Interviewer: The target is a PilZ domain-containing protein from Alphaproteobacteria: MSLISRLLDHLRSGDMPEERQAARASRPVLEVEIGGYTHRARDWSAGGACIEGFAEAIAIGNILSGRLSWANDRRKLAFTAEVMRLDPGGAVALRWLDLPLAFQQEMEAHIG

The starting binder is a nanobody, numbered sequentially along its chain: EVQLVESGGGLVKPGGSLRLSCAASGFTFSFFIMAWFRQAPGKEREFVSAIDAAGDSDYADSVKGRFTISRDNAKNSLYLQMNSLRAEDTAVYYCARLQRLNRGGIQGGFDYWGQGTLVTVSS

Predicted complex (target, then binder):
Amino acid sequence: MSLISRLLDHLRSGDMPEERQAARASRPVLEVEIGGYTHRARDWSAGGACIEGFAEAIAIGNILSGRLSWANDRRKLAFTAEVMRLDPGGAVALRWLDLPLAFQQEMEAHIG
Amino acid sequence: EVQLVESGGGLVKPGGSLRLSCAASGFTFSFFIMAWFRQAPGKEREFVSAIDAAGDSDYADSVKGRFTISRDNAKNSLYLQMNSLRAEDTAVYYCARLQRLNRGGIQGGFDYWGQGTLVTVSS
Repeated sequence: MSLISRLLDHLRSGDMPEERQAARASRPVLEVEIGGYTHRARDWSAGGACIEGFAEAIAIGNILSGRLSWANDRRKLAFTAEVMRLDPGGAVALRWLDLPLAFQQEMEAHIG
Repeated sequence: EVQLVESGGGLVKPGGSLRLSCAASGFTFSFFIMAWFRQAPGKEREFVSAIDAAGDSDYADSVKGRFTISRDNAKNSLYLQMNSLRAEDTAVYYCARLQRLNRGGIQGGFDYWGQGTLVTVSS
């Protein structure tokens, strides 16, 4: 089942995606592609990421989609996320709504 | 100001094809999941198809294999190619933008809607 299909099932059922609580890391660098622009995550976890340099007009609660990659990896996989917080200076806190299993496993392995 | 403007509707015979377009403005189109919905006379608005920013898509079972959603982020445009049209496809078709998760069913997550474009499939 694709990530968009799982998101649509959440909308149909009214069930919220599970929250993933995990320690945050800054390495390896996670790249987050949104709107054709690649943003480097300041930090990330299996539950979300904080990206910087985001200057576009968005609101808390918005659902964004894009692609994730590790900085030295050409593999890019789709994600969906909810905007949880907008910080001064253009930092945006994201919560993953659906994250490909491969990235979830890699994030968990890197954090321990 | 968010605007979504649908076009491309018309009268077509069963088995025919139409391509719908939706022009978006007032927001960064490439950030958002977009969808098509439709509403036949006397019926509730129903989901047709959705596409994420990466181009991955999903479809209602009733249109799978016949309809194709696509987007052109450079042109701020959403499309629906409709093939093998049936009388049951007669409806006003709406372009919509996903805003947030909501407990009001699939359409409750969508906060902005176009005015719609009429598709009539008739012998």

What does the site look like?

Designer: The target offers a helix bearing Ile4, Leu8 and Leu11, and a strand running through Ile63 and Ser65. The binder's CDR1 lies mainly against the strand and nearby loops, while CDR2 and CDR3 reach both strand and helix. All structures and binding effects here are computed, and would take experiments to confirm.

Interviewer: With that design as the baseline, what does the step Ile51Gly/Gly105Phe do?

Designer: Predicted binding is about unchanged, so the baseline stays. Binder position 51 only grazes target Ile4 either way. In CDR3, Phe105 gains a backbone hydrogen bond with target Leu11, and binder Asp56 engages the start of the helix, but binder Ala53 loses its packing against target Ser65.

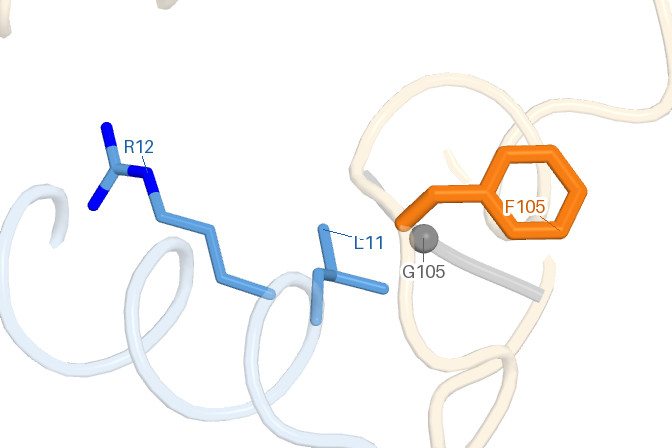
Gly105Phe beside target Leu11 and Arg12, with the old side chain in gray, the new in orange and target residues in blue. Each close-up shows one of several predicted models, with close polar atoms joined by dashes; the description keeps to bonds found in a majority of the models.

Interviewer: And Asp58Ile/Leu101Asn?

Designer: It comes out behind in the prediction, with no reliable pose. In the baseline, binder Asp58 hydrogen-bonds to target Ser5, and binder Leu101 nestles among target Leu11, Met16, Ile63 and Leu97. Removing that bond or putting an amide in that greasy patch could be responsible.

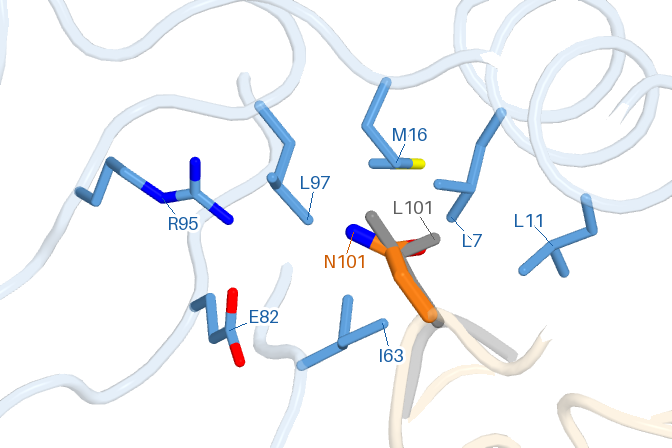
Leu101Asn with target Leu11, Met16, Ile63 and Leu97.

Interviewer: What about Phe31Tyr/Ile33Phe in CDR1?

Designer: The prediction is level, and neither mutation is kept. Phe33 reaches beyond target Ser65 to Ile4, Leu7, Ile63 and Thr80. Tyr31, however, loses target Glu56, Ile58 and the backbone bond with Ser65, so gains and losses may cancel.

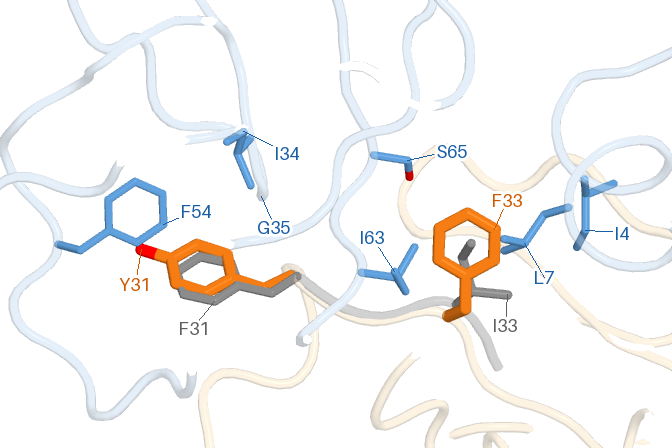
Phe31Tyr/Ile33Phe with target Ile4, Leu7, Ile34, Phe54 and Ser65.

Interviewer: How does Asp52Leu/Ile106Leu fare?

Designer: It is expected to enhance affinity greatly, and becomes the baseline. In CDR2, Asp52 hardly meets the target, whereas Leu52 rests against target Leu3, Ile4 and Ser65. In CDR3, Leu106 keeps target Leu11 and Arg12 but loses Leu8. Replacing a charge beside the hydrophobic helix seems the likelier cause, though the pair leaves the credit shared.

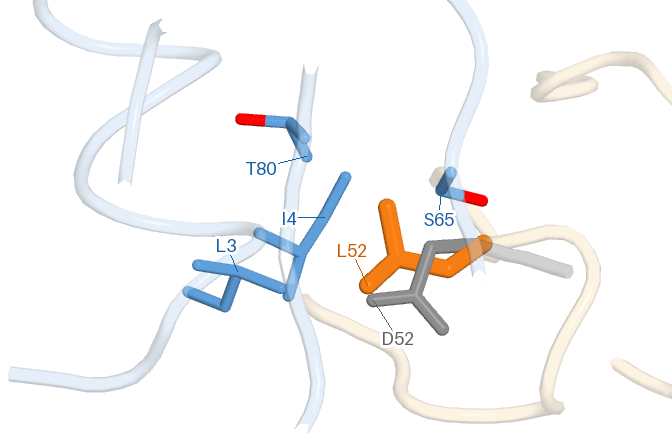
Asp52Leu with target Leu3, Ile4, Ser65 and Thr80.

Interviewer: What happens with Asp56Ile/Leu98Tyr?

Designer: That is expected to hurt badly, and yields no dependable pose. The binder's Asp56 only brushes target Ile4, but its Leu98 sits against target Leu11 and Ile63. A larger, hydroxyl-bearing ring may not fit there between helix and strand.

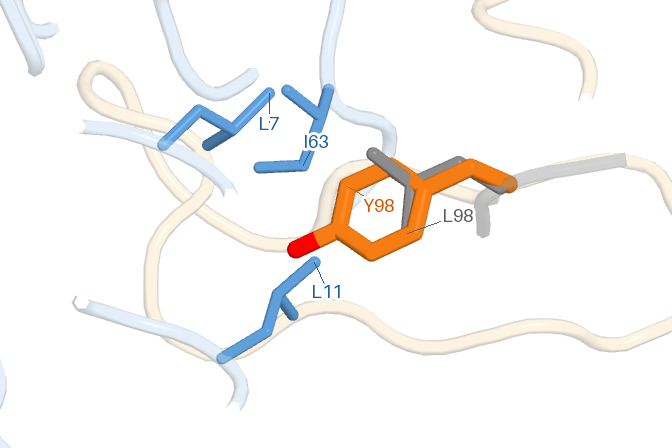
Leu98Tyr laid onto the earlier design's pose, with target Leu7, Leu11 and Ile63.

Interviewer: And Gln99Asn/Asn102Thr in CDR3?

Designer: This step comes out far ahead in the prediction, and both mutations carry forward. Like the glutamine, Asn99 hydrogen-bonds to target Asn62 and pairs backbones with target Ile63. Thr102 only skims target Gly14, while binder Leu101 picks up target His10. A shorter amide might seat the loop better, but these small contact changes don't explain so large a gain.

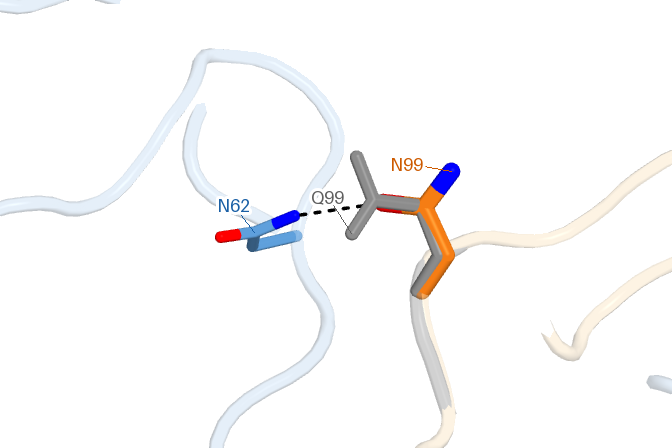
Gln99Asn with target Asn62.

Interviewer: What does Gly105Ala/Phe110Val do?

Designer: Predicted affinity drops sharply, and the binder's placement becomes uncertain. Both original CDR3 residues make only glancing contact around target Leu11, so any role they have may lie in shaping the loop.

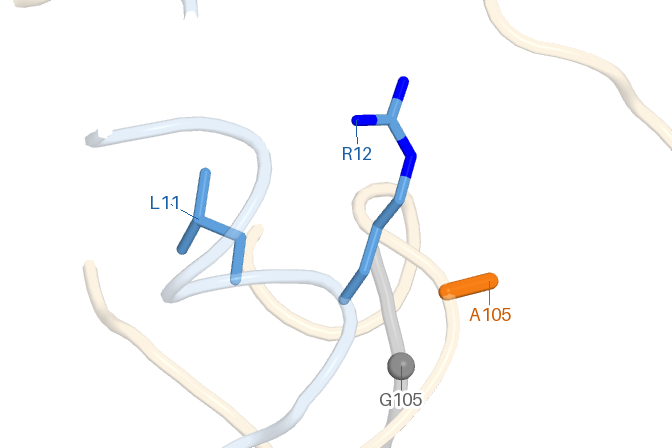
Gly105Ala laid onto the earlier design's pose, with target Leu11 and Arg12.

Interviewer: How about Thr102Asn/Gly105Asn?

Designer: It is expected to reduce affinity. The restored Asn102 still just skims target Gly14. Asn105 adds a backbone hydrogen bond with target Leu11, but binder Arg100 stops packing against target Gly61. An added hydrogen bond need not improve the whole interface.

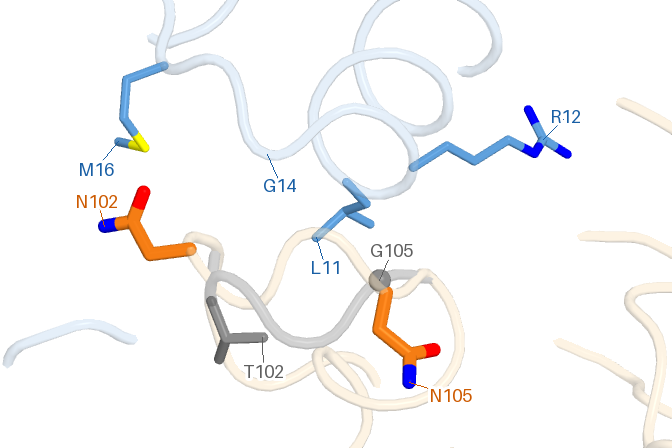
Thr102Asn/Gly105Asn with target Leu11, Arg12, Gly14 and Met16.

Interviewer: And Leu52Ile/Phe110Pro?

Designer: It falls far behind in the prediction, without a trustworthy pose. Isoleucine branches nearer the backbone and may spoil Leu52's fit against target Leu3, Ile4 and Ser65. Proline could also distort the base of CDR3.

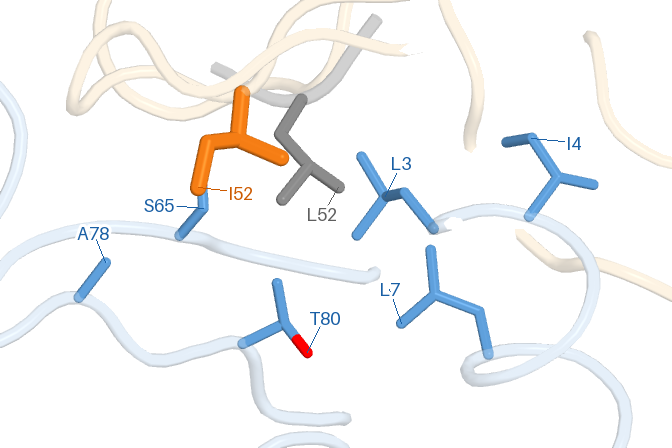
Leu52Ile with target Leu3, Ile4, Ser65 and Thr80.

Interviewer: What comes of Gly105Ile/Phe110Gln?

Designer: A large loss of affinity is expected. Neither new residue holds a lasting contact with the target. CDR1 gains some contacts, but binder Leu98 loses target Ile63, and binder Asn99 loses its bond to target Asn62. That suggests CDR3 is being unsettled on the strand.

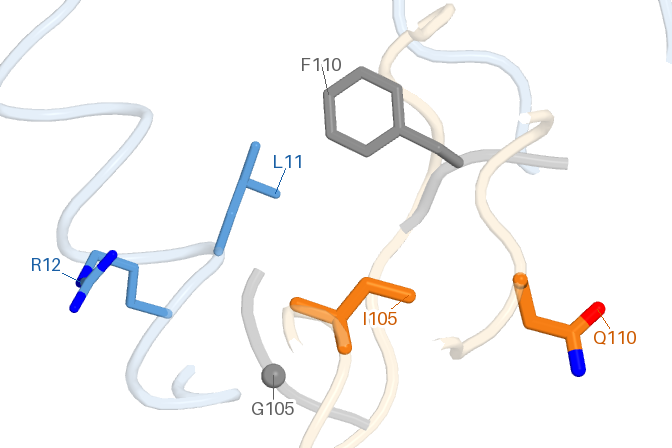
Gly105Ile/Phe110Gln with target Leu11 and Arg12.

Interviewer: What about Leu52Ile/Arg100Gly?

Designer: The pair is expected to hurt severely. Ile52 retains target Ile4 and Ser65 but misses Leu3. Gly100 gives up the arginine's hydrogen bond to the backbone of target Ile60 and its packing against Gly61, and may loosen CDR3 too.

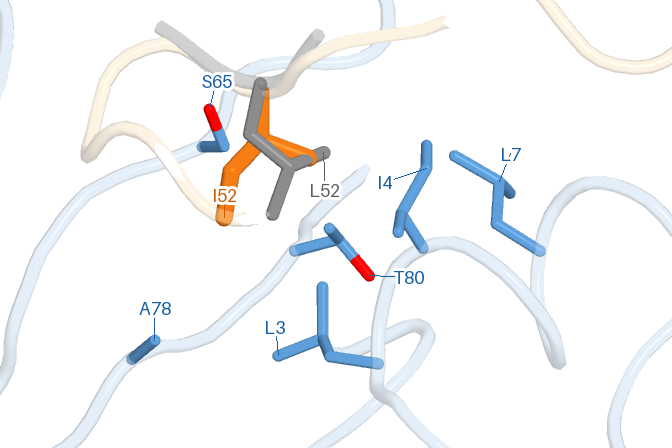
Leu52Ile with target Leu3, Ile4, Leu7 and Ser65.

Interviewer: And Ala53Gln/Asp58Trp in CDR2?

Designer: It comes out behind in the prediction. Gln53 adds hydrogen bonds to target Ile63 and Ser65. Trp58 lies along the helix but lacks the aspartate's bond to target Ser5, and binder Leu52 slips off target Leu3. Both replacements tried for Asp58 remove its carboxylate, hinting that a small hydrogen-bond acceptor suits this spot.

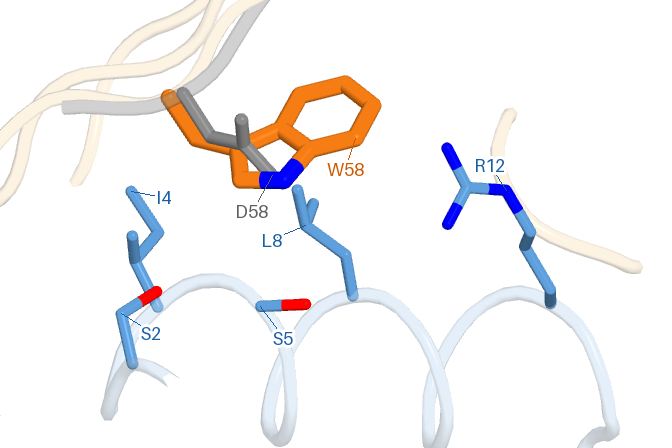
Asp58Trp with target Ile4, Ser5 and Leu8.

Interviewer: How does Leu52Lys/Arg103Lys do?

Designer: It is expected to reduce affinity steeply. Lys52 still reaches target Leu3 and Ile4 but loses Ser65, while binder position 103 has little contact before or after. Like the original aspartate, lysine puts a charge beside hydrophobic residues, which is plausibly costly.

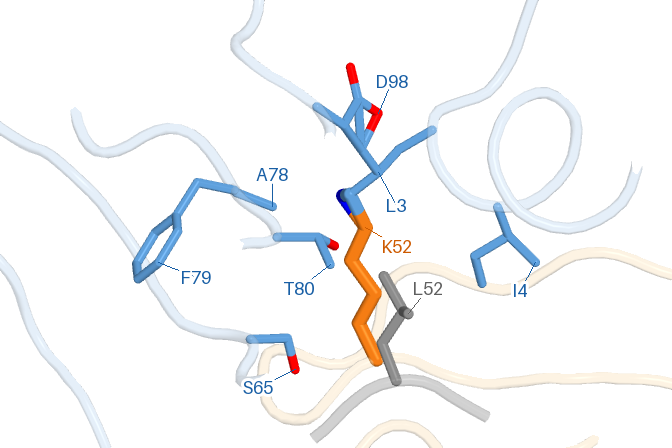
Leu52Lys with target Leu3, Ile4, Ser65 and Thr80.

Interviewer: What of Leu98Phe/Phe110Tyr?

Designer: The prediction puts it far behind, and no convincing pose emerges. As with tyrosine, a ring at binder position 98 may crowd target Leu11 and Ile63. The extra hydroxyl on Tyr110 could also disturb the loop's support.

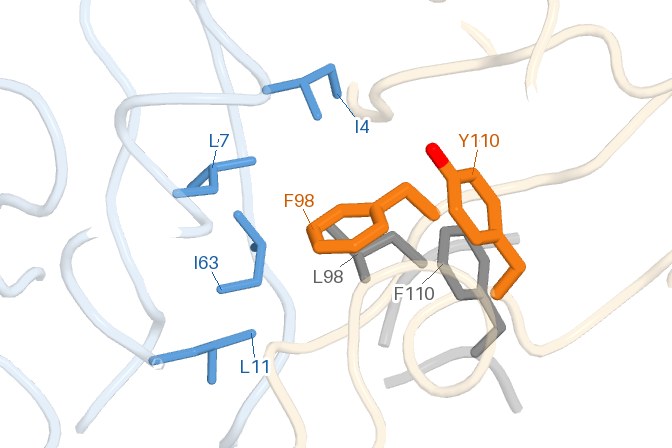
Leu98Phe/Phe110Tyr with target Ile4, Leu7, Leu11 and Ile63.

Interviewer: And Phe31Ala/Leu101Ile?

Designer: This step is expected to help, and becomes the baseline. Ala31 gives up the ring's contacts with target Gly35, Phe54 and Ile58, but restores the backbone bond with target Ser65. Binder Thr28 now meets target Gly35 and hydrogen-bonds to target Glu56. Ile101 keeps the leucine's partners and adds target Gly14, although binder Leu52 loses target Leu3. Less bulk may let CDR1 settle better, but either mutation could be responsible.

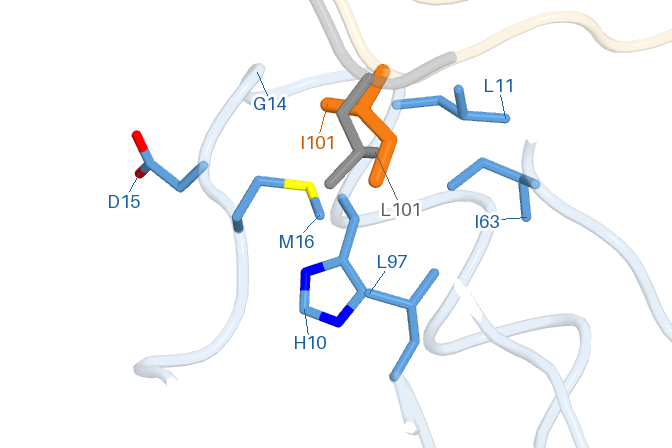
Leu101Ile with target His10, Leu11, Gly14, Met16 and Ile63.

Interviewer: What does Ala54Asp/Arg100Gly do?

Designer: It comes out behind in the prediction, so the baseline stands. Asp54 rests against target Arg67 as alanine does, with no salt bridge appearing. Gly100 again loses the bond to target Ile60, a loss shared by both steps that remove this arginine.

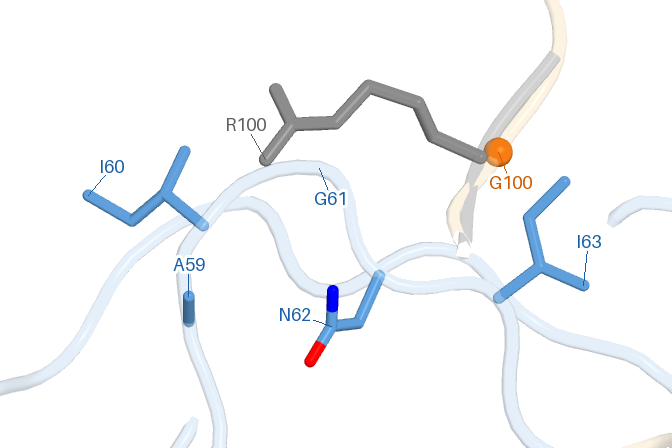
Arg100Gly with target Ile60, Gly61, Asn62 and Ile63.

Interviewer: Which design is best overall?

Designer: The one carrying Phe31Ala/Asp52Leu/Gln99Asn/Leu101Ile/Asn102Thr/Ile106Leu, which has a confidently modelled interface and is predicted to be far ahead of the start: EVQLVESGGGLVKPGGSLRLSCAASGFTFSAFIMAWFRQAPGKEREFVSAILAAGDSDYADSVKGRFTISRDNAKNSLYLQMNSLRAEDTAVYYCARLNRITRGGLQGGFDYWGQGTLVTVSS

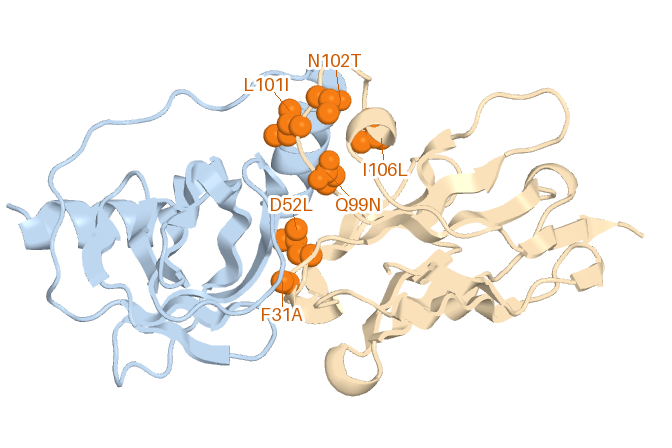
The whole final complex, with the target pale blue, the binder pale orange and side chains that differ from the start as orange spheres.

Interviewer: So what does this target want from a binder?

Designer: The predictions favor aliphatic side chains along its helix: Leu52 against target Ile4, Leu98 and Ile101 bridging target Leu11 and Ile63, and Leu106 against target Leu11 and Arg12. Along the strand they favor backbone hydrogen bonds, from the small Ala31 and Ala53 to target Ser65 and from Asn99 to target Ile63. Polar side chains complete the interface, with binder Thr28, Asp58, Asn99, Arg100 and Arg103 meeting target Glu56, Ser5, Asn62, the Ile60 backbone and Asp15, respectively.

Because the mutations come in pairs, what to avoid is an inference. In the binder, the predictions disfavor a charge or isoleucine at 52, aromatic rings at 98, hydrophobic replacements at 58, glycine at 100 and asparagine at 101. They also favor keeping Phe110: it scarcely meets the target, yet every step that replaces it falls far behind.